# Tuning a nanobody against a YlxR family protein

The nanobody covers a surface with two characters: a partly acidic loop leading into a helix, and a largely nonpolar helix near the C-terminus. The target is a YlxR family protein from Actinomycetaceae.

Target sequence: MVRTCVGCSRRALRADLIRVVVSKDGVCTVDPTSAQPGRGAWIHPDPTCIETARKRRAFQRALSCEDDIDAHMWDQLGQVASSRAHSALVE

Starting nanobody: EVQLVESGGGLVQPGRSLTLSCAASGSISNSYIYGWYRQAPGKQRELVAAIHRDATYYADSVKGRFTISRDNAKNSIYLQMNSLRPEDTALYYCARLDLRMDSKKYWGQGTQVTVSS

Computed backbone of the complex, before any changes:
Amino acid sequence: MVRTCVGCSRRALRADLIRVVVSKDGVCTVDPTSAQPGRGAWIHPDPTCIETARKRRAFQRALSCEDDIDAHMWDQLGQVASSRAHSALVE
Amino acid sequence: EVQLVESGGGLVQPGRSLTLSCAASGSISNSYIYGWYRQAPGKQRELVAAIHRDATYYADSVKGRFTISRDNAKNSIYLQMNSLRPEDTALYYCARLDLRMDSKKYWGQGTQVTVSS
Repeated sequence: MVRTCVGCSRRALRADLIRVVVSKDGVCTVDPTSAQPGRGAWIHPDPTCIETARKRRAFQRALSCEDDIDAHMWDQLGQVASSRAHSALVE
Repeated sequence: EVQLVESGGGLVQPGRSLTLSCAASGSISNSYIYGWYRQAPGKQRELVAAIHRDATYYADSVKGRFTISRDNAKNSIYLQMNSLRPEDTALYYCARLDLRMDSKKYWGQGTQVTVSS
């Protein structure tokens, strides 16, 4: 299954991406297991993709999240990305 | 394609320092992760340190003694190894991976570090 990274606009396998979901209240949260219900957007576990998405408000545009995405969401996204990077390094 | 060339290995006494260098040919991307790995005879290759943009990682066995750094202008990655111990003896490899790909690692040829009296 293929999805488009909202950071770099390139297609990738779903397994290689991190999912972010939006609630009906407009709150965007990281979905590390890709199991949560709702609309989702996808991003590479890559600091450049994450920085670009933050700078260009990619989740707000893709998911209609509230303009002020909580700093906690960005911290969680960074932590999940770091965990994915470490797993790839040690495998 | 990309080539990684390690240098700076050698024979040193315990407690001394060495700096390993890894020169990368080809394009640099902020998405690339560079890692130093080592493999002692009869053991599995292990991750020693890695760098991804501003983030660094160190194996517990080398924390406080080894420092990884990156010089983007020279397209080079370094491993500063201080307070060397006999158990640091190994063949040291530089590797590159890109998480936007299938996480395939590209390896250098390795440089030998031997810590002995």

All structures and changes in binding described here are computed, not measured. Each variant is compared with the parent sequence, the best design so far. Mutations are always in the nanobody, and target residues are identified as such. Numbering runs sequentially along each chain.

## 1. What does Asn30Asp/Arg100Leu do?

Asn30 in CDR1 grazes target Thr48, while Arg100 in CDR3 rests against target His44 and Asp46. Predicted binding is stronger, and this variant becomes the parent sequence. Leu100 keeps both partners, and Asp30 lightly touches target Asp46 and Thr48. Nanobody His52 loses its hydrogen bond to target Asp46, so the contacts do not readily explain the gain.

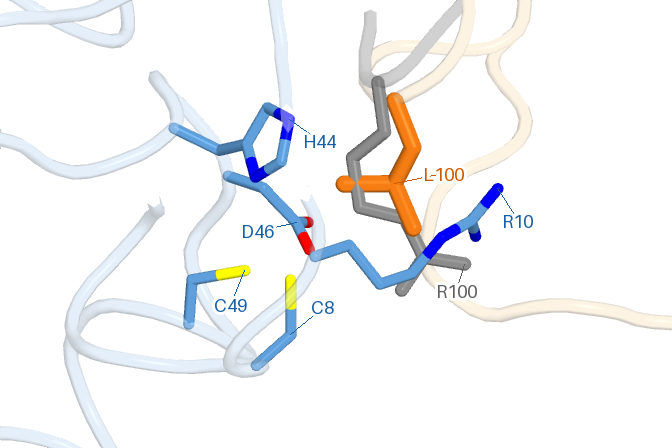
Arg100Leu, with the old side chain gray, the new one orange, and target residues including His44 and Asp46 blue. Here and below, any dashes link polar atoms that lie close in one sampled model; only those that persist from model to model count as bonds in the text.

## 2. How does Ser31Gly/Leu99Phe fare?

Ser31 in CDR1 hydrogen-bonds to target Asp46, and Leu99 in CDR3 lies against target Asp46 and Ala85. The calculation strongly disfavors the pair and yields no reliable binding geometry. Glycine removes a hydroxyl and phenylalanine adds bulk; either could be responsible.

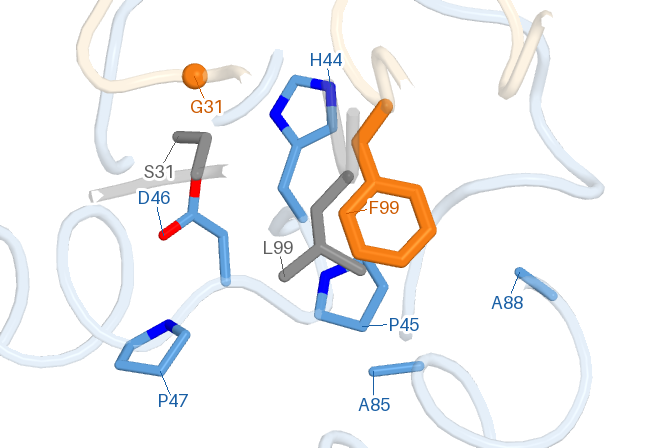
Ser31Gly/Leu99Phe with target Asp46, Pro47 and Ala85.

## 3. What follows from Arg53Ser/Leu97Ile?

Arg53 in CDR2 forms a salt bridge with target Glu51, while Leu97 in CDR3 contacts target Ala88 and Leu89. These mutations are expected to hurt considerably. Ile97 keeps both partners, but Ser53 makes no lasting contact, and nanobody Leu99 loses its packing. The missing salt bridge may matter, as may a loop shifted by isoleucine's branching.

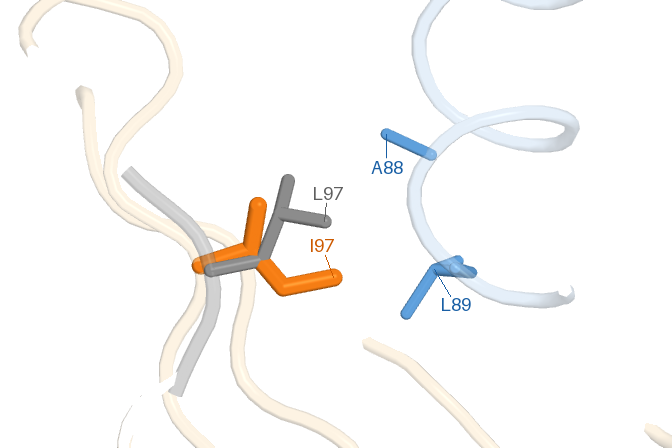
Leu97Ile with target Ala88 and Leu89.

## 4. How does Ser31Asn/Leu99Thr compare?

Ser31 and Leu99 both meet target Asp46, and the leucine also reaches target Ala85. Predicted binding is much weaker, with no dependable placement of the nanobody. Threonine may be too small and polar to replace leucine, or asparagine may not reproduce serine's hydrogen bond.

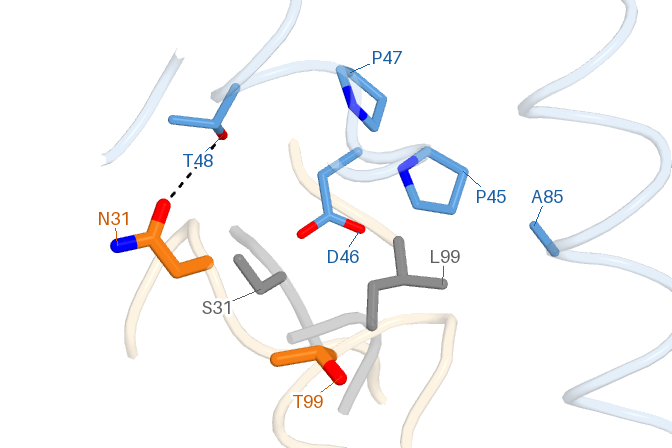
Ser31Asn/Leu99Thr with target Asp46, Thr48 and Ala85.

## 5. What happens with Ser31Glu/Asp102Pro?

Ser31 hydrogen-bonds to target Asp46, and Asp102 in CDR3 sits near the like charge of target Asp16. Predicted binding is essentially unchanged, so the parent sequence stays. Pro102 rests on target Asp16, Glu31 only brushes target Asp46, and nanobody Arg53 trades its salt bridge for a hydrogen bond to target Thr48. Relief of repulsion may offset the lost bonds.

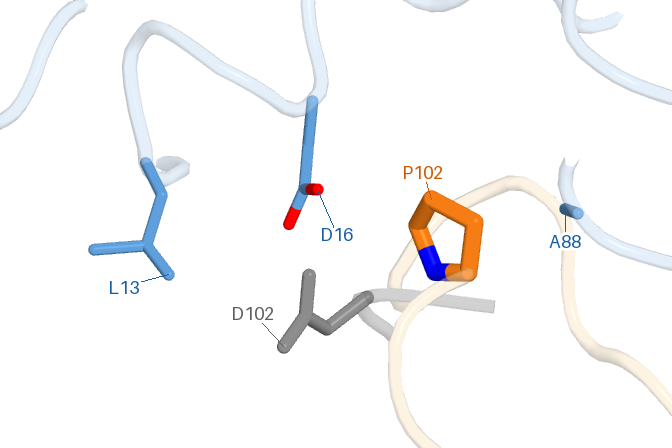
Asp102Pro with target Leu13, Asp16 and Ala88.

## 6. What does Leu99Tyr/Lys105Phe do?

Leu99 touches target Asp46 and Ala85, while Lys105 in CDR3 hydrogen-bonds to the target backbone at Ala88 and Glu91. The variant underperforms badly in silico, and its position is uncertain. Phenylalanine's side chain cannot donate those bonds, and tyrosine may crowd the leucine's site.

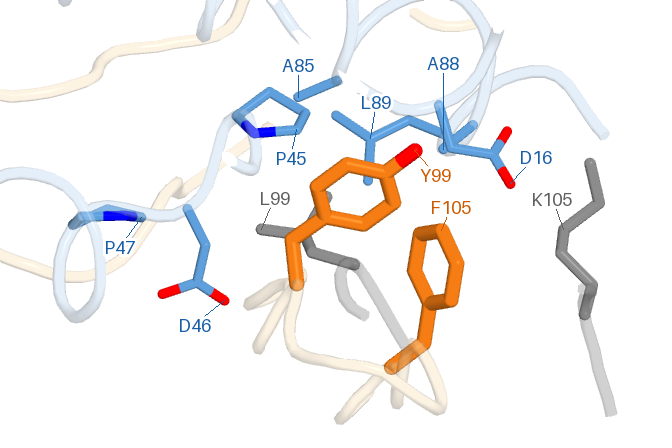
Leu99Tyr/Lys105Phe with target Asp46, Ala85, Ala88 and Leu89.

## 7. How does Ser31Arg/Leu100Arg fare?

Ser31 bonds to target Asp46, and Leu100 leans on target His44 and Asp46. The calculation strongly favors this variant, which becomes the parent sequence. The restored Arg100 keeps that packing and adds a salt bridge to target Asp46, which Arg31 only grazes. Positive charge probably suits this acidic spot, though the two contributions cannot be separated.

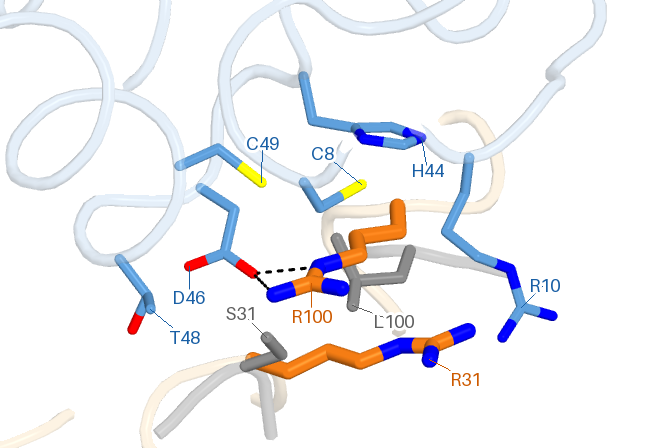
Ser31Arg/Leu100Arg with target His44, Asp46 and Thr48.

## 8. What follows from Leu99Tyr/Asp102Arg?

Leu99 contacts target Asp46. Asp102 now lies against target Asp16 and makes a backbone hydrogen bond to it, despite their like charges. Predicted binding is far weaker, and no convincing complex emerges. Tyrosine at 99, shared with variant 6, is a suspect, but Arg102 could also contribute.

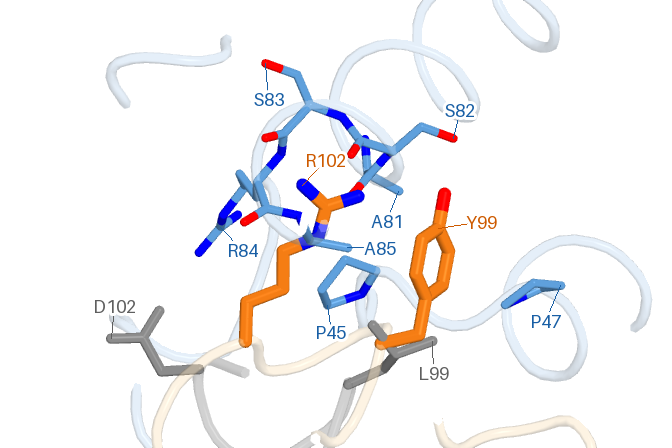
Leu99Tyr/Asp102Arg overlaid on the parent's pose, with target Pro45, Arg84 and Ala85.

## 9. How does Arg31Trp/Asp102Lys compare?

Arg31 skims target Asp46, and Asp102 adjoins target Asp16. The pair is expected to hurt greatly. No trustworthy structure is available to explain why. Lysine might seem to complement the target's aspartate, but any such benefit fails to show alongside the bulky tryptophan.

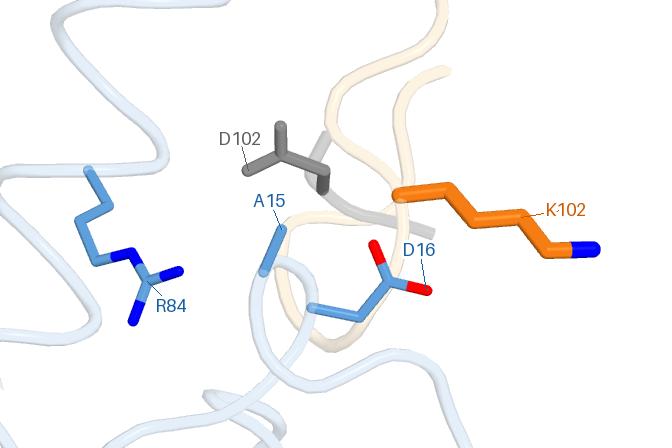
Asp102Lys overlaid on the parent's pose, with target Ala15, Asp16 and Arg84.

## 10. What happens with Leu97Ile/Lys105Gln?

Leu97 sits against target Ala88 and Leu89, and Lys105 bonds to the backbone of target Ala88 and Glu91. The variant underperforms by a wide margin in silico. Ile97 retains its partners, while Gln105 keeps only the bond to target Ala88. Losing positive charge near the target's acidic C-terminus may be costly, although isoleucine also featured in variant 3's decline.

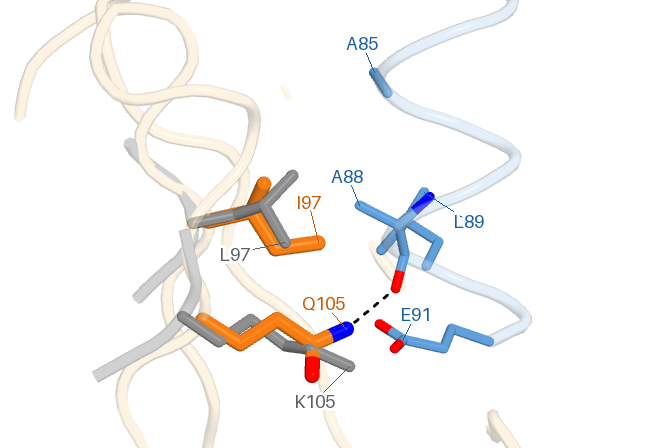
Leu97Ile/Lys105Gln with target Ala88, Leu89 and Glu91.

## 11. What does Arg100Tyr/Lys105Ala do?

Arg100 pairs with target Asp46, and Lys105 holds the target's C-terminal backbone. The calculation heavily disfavors the change and cannot place the nanobody reliably. Removing both charges plausibly loosens two separate anchors.

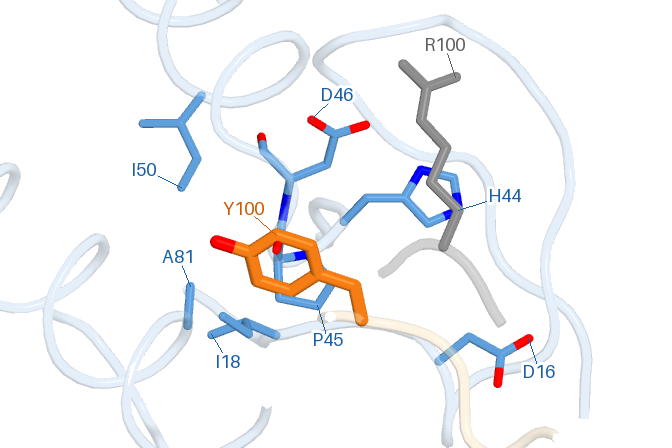
Arg100Tyr overlaid on the parent's pose, with target His44, Pro45 and Asp46.

## 12. What follows from Met101Arg/Asp102Leu?

Met101 in CDR3 brushes target Asp16, which Asp102 contacts more closely. This variant outperforms the parent sequence in silico and replaces it. Arg101 remains peripheral, but Leu102 settles against target Pro45, Arg84, Ala85 and Ala88, and nanobody Lys105 gains a hydrogen bond to the backbone of target Leu89. Exchanging repulsion for nonpolar packing is the likely benefit, though Arg101 may share the credit.

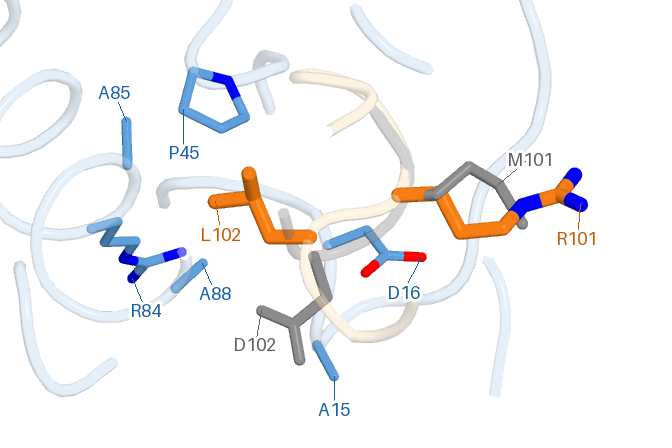
Met101Arg/Asp102Leu with target Asp16, Pro45, Arg84, Ala85 and Ala88.

## 13. How does Leu97Tyr/Leu102Glu fare?

Leu97 meets target Ala88 and Leu89, while Leu102 covers the patch between target Pro45 and the C-terminal helix. Predicted binding is much weaker, with no clear docking arrangement. Tyrosine may be too large, and glutamate would be costly to bury on a mostly nonpolar surface.

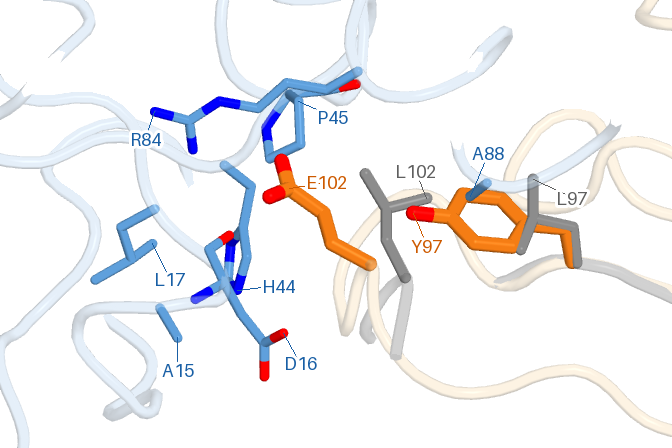
Leu97Tyr/Leu102Glu overlaid on the parent's pose, with target Asp16, Pro45 and Ala88.

## 14. What happens with Leu99Glu/Leu102Asp?

Leu99 rests on target Asp46, and Leu102 on the patch around target Ala85. The mutations are expected to hurt severely, and the modelled complex is unreliable. Earlier parent sequences accommodated Asp102, so repulsion between Glu99 and target Asp46 may compound the loss of leucine packing.

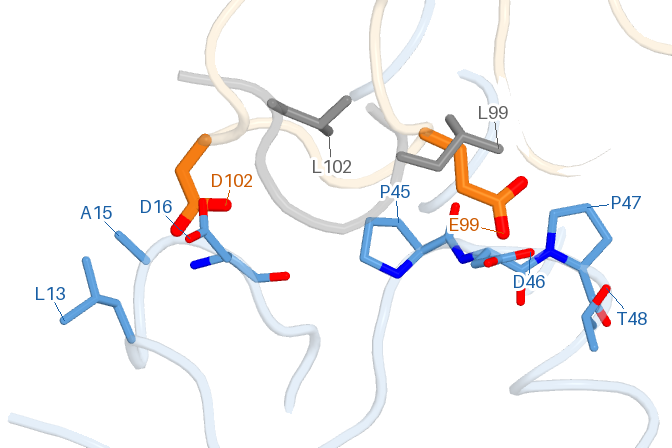
Leu99Glu/Leu102Asp overlaid on the parent's pose, with target Asp16, Pro45 and Asp46.

## 15. How does Arg100Asn/Leu102Phe compare?

Arg100 forms its salt bridge with target Asp46, while Leu102 touches target Pro45, Arg84, Ala85 and Ala88. The pair is strongly disfavored by the calculation. Asn100 still packs but offers a hydrogen bond in place of the salt bridge. Phe102 keeps leucine's partners and adds a backbone hydrogen bond to target Asp16. Similar contacts apparently cannot make up for altered charge or shape.

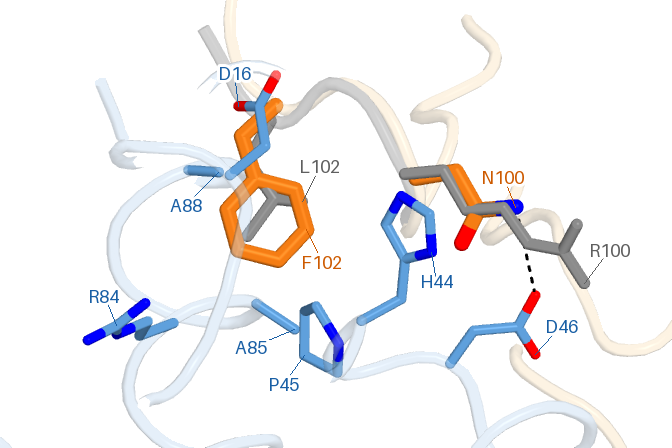
Arg100Asn/Leu102Phe with target Asp16, His44, Asp46 and Ala85.

## 16. What does Leu102Pro/Lys105Arg do?

Leu102 occupies the patch beside target Pro45, and Lys105 bonds to the backbone of target Ala88 and Leu89. Predicted binding is far weaker. Arg105 preserves those bonds, but Pro102 leaves the patch for target Asp16. Lost packing seems the likelier cause, although arginine is not tested alone.

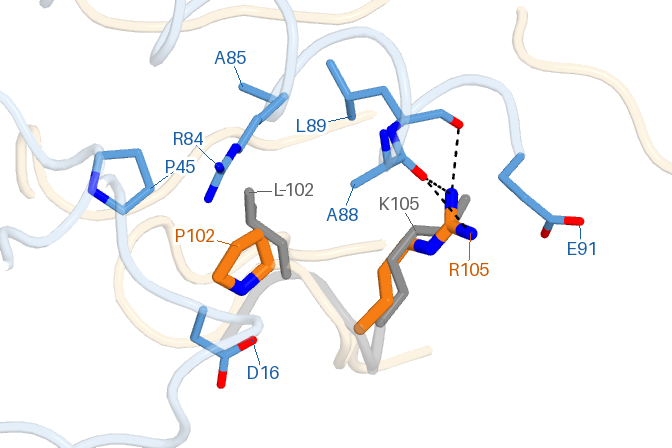
Leu102Pro/Lys105Arg with target Asp16, Pro45, Ala88 and Leu89.

## 17. What follows from Asp30Glu/Leu102Phe?

Asp30 lightly touches target Asp46 and Thr48, and Leu102 lies between target Pro45 and the C-terminal helix. The variant underperforms in silico. Glu30 grazes only target Thr48, Phe102 repeats its contacts from variant 15, and nanobody Arg53 loses its salt bridge. That loss or the ring's bulk may be responsible. The steeper decline in variant 15 suggests that replacing Arg100 carries its own cost.

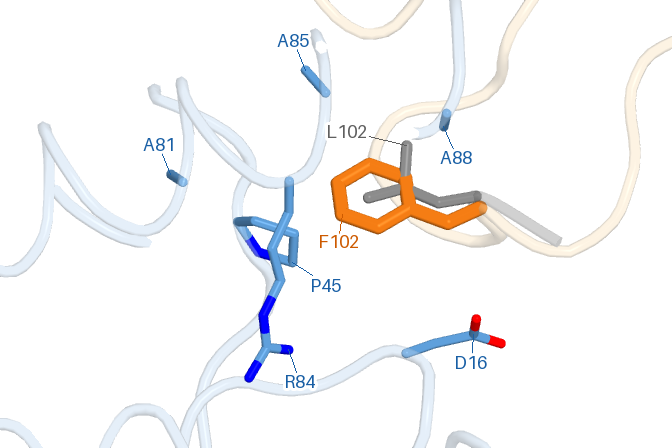
Leu102Phe with target Asp16, Pro45, Arg84, Ala85 and Ala88.

## What does this target want from a binder?

Variant 12 is the best overall, with a confidently modelled interface and much stronger predicted binding than the start. It carries Asn30Asp/Ser31Arg/Met101Arg/Asp102Leu.

Final nanobody: EVQLVESGGGLVQPGRSLTLSCAASGSISDRYIYGWYRQAPGKQRELVAAIHRDATYYADSVKGRFTISRDNAKNSIYLQMNSLRPEDTALYYCARLDLRRLSKKYWGQGTQVTVSS

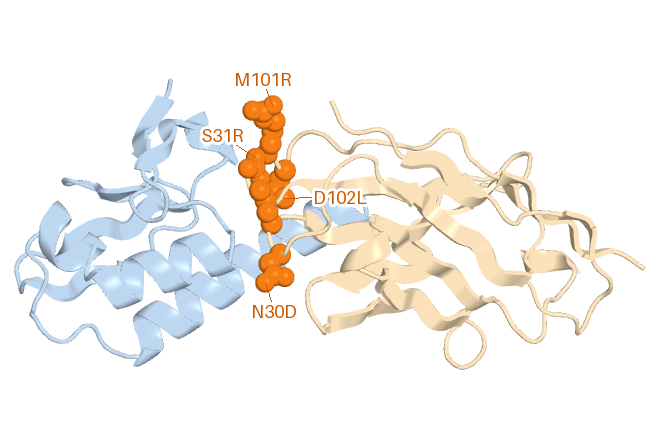
The final complex, with the target pale blue, the nanobody pale orange, and side chains that differ from the start as orange spheres.

Along the target's C-terminal helix, the predictions favor leucines at nanobody positions 97 and 102, with Lys105 donating hydrogen bonds to the backbone. Nanobody Ile33, Tyr37 and Ala50 gather around target Leu89, and the framework tyrosine also bonds to its backbone, though these three are never varied.

On the acidic side, the predictions favor arginines at 100 and 53, paired with target Asp46 and Glu51. Nanobody Leu99 and His52 add packing against target Asp46 and Pro47, respectively.

The calculations argue against replacing Leu99, reshaping Leu97, removing the salt bridges or the charge at 105, and exchanging Leu102 for an acid, proline or phenylalanine. Because every variant pairs two mutations, these preferences for single positions remain inferences.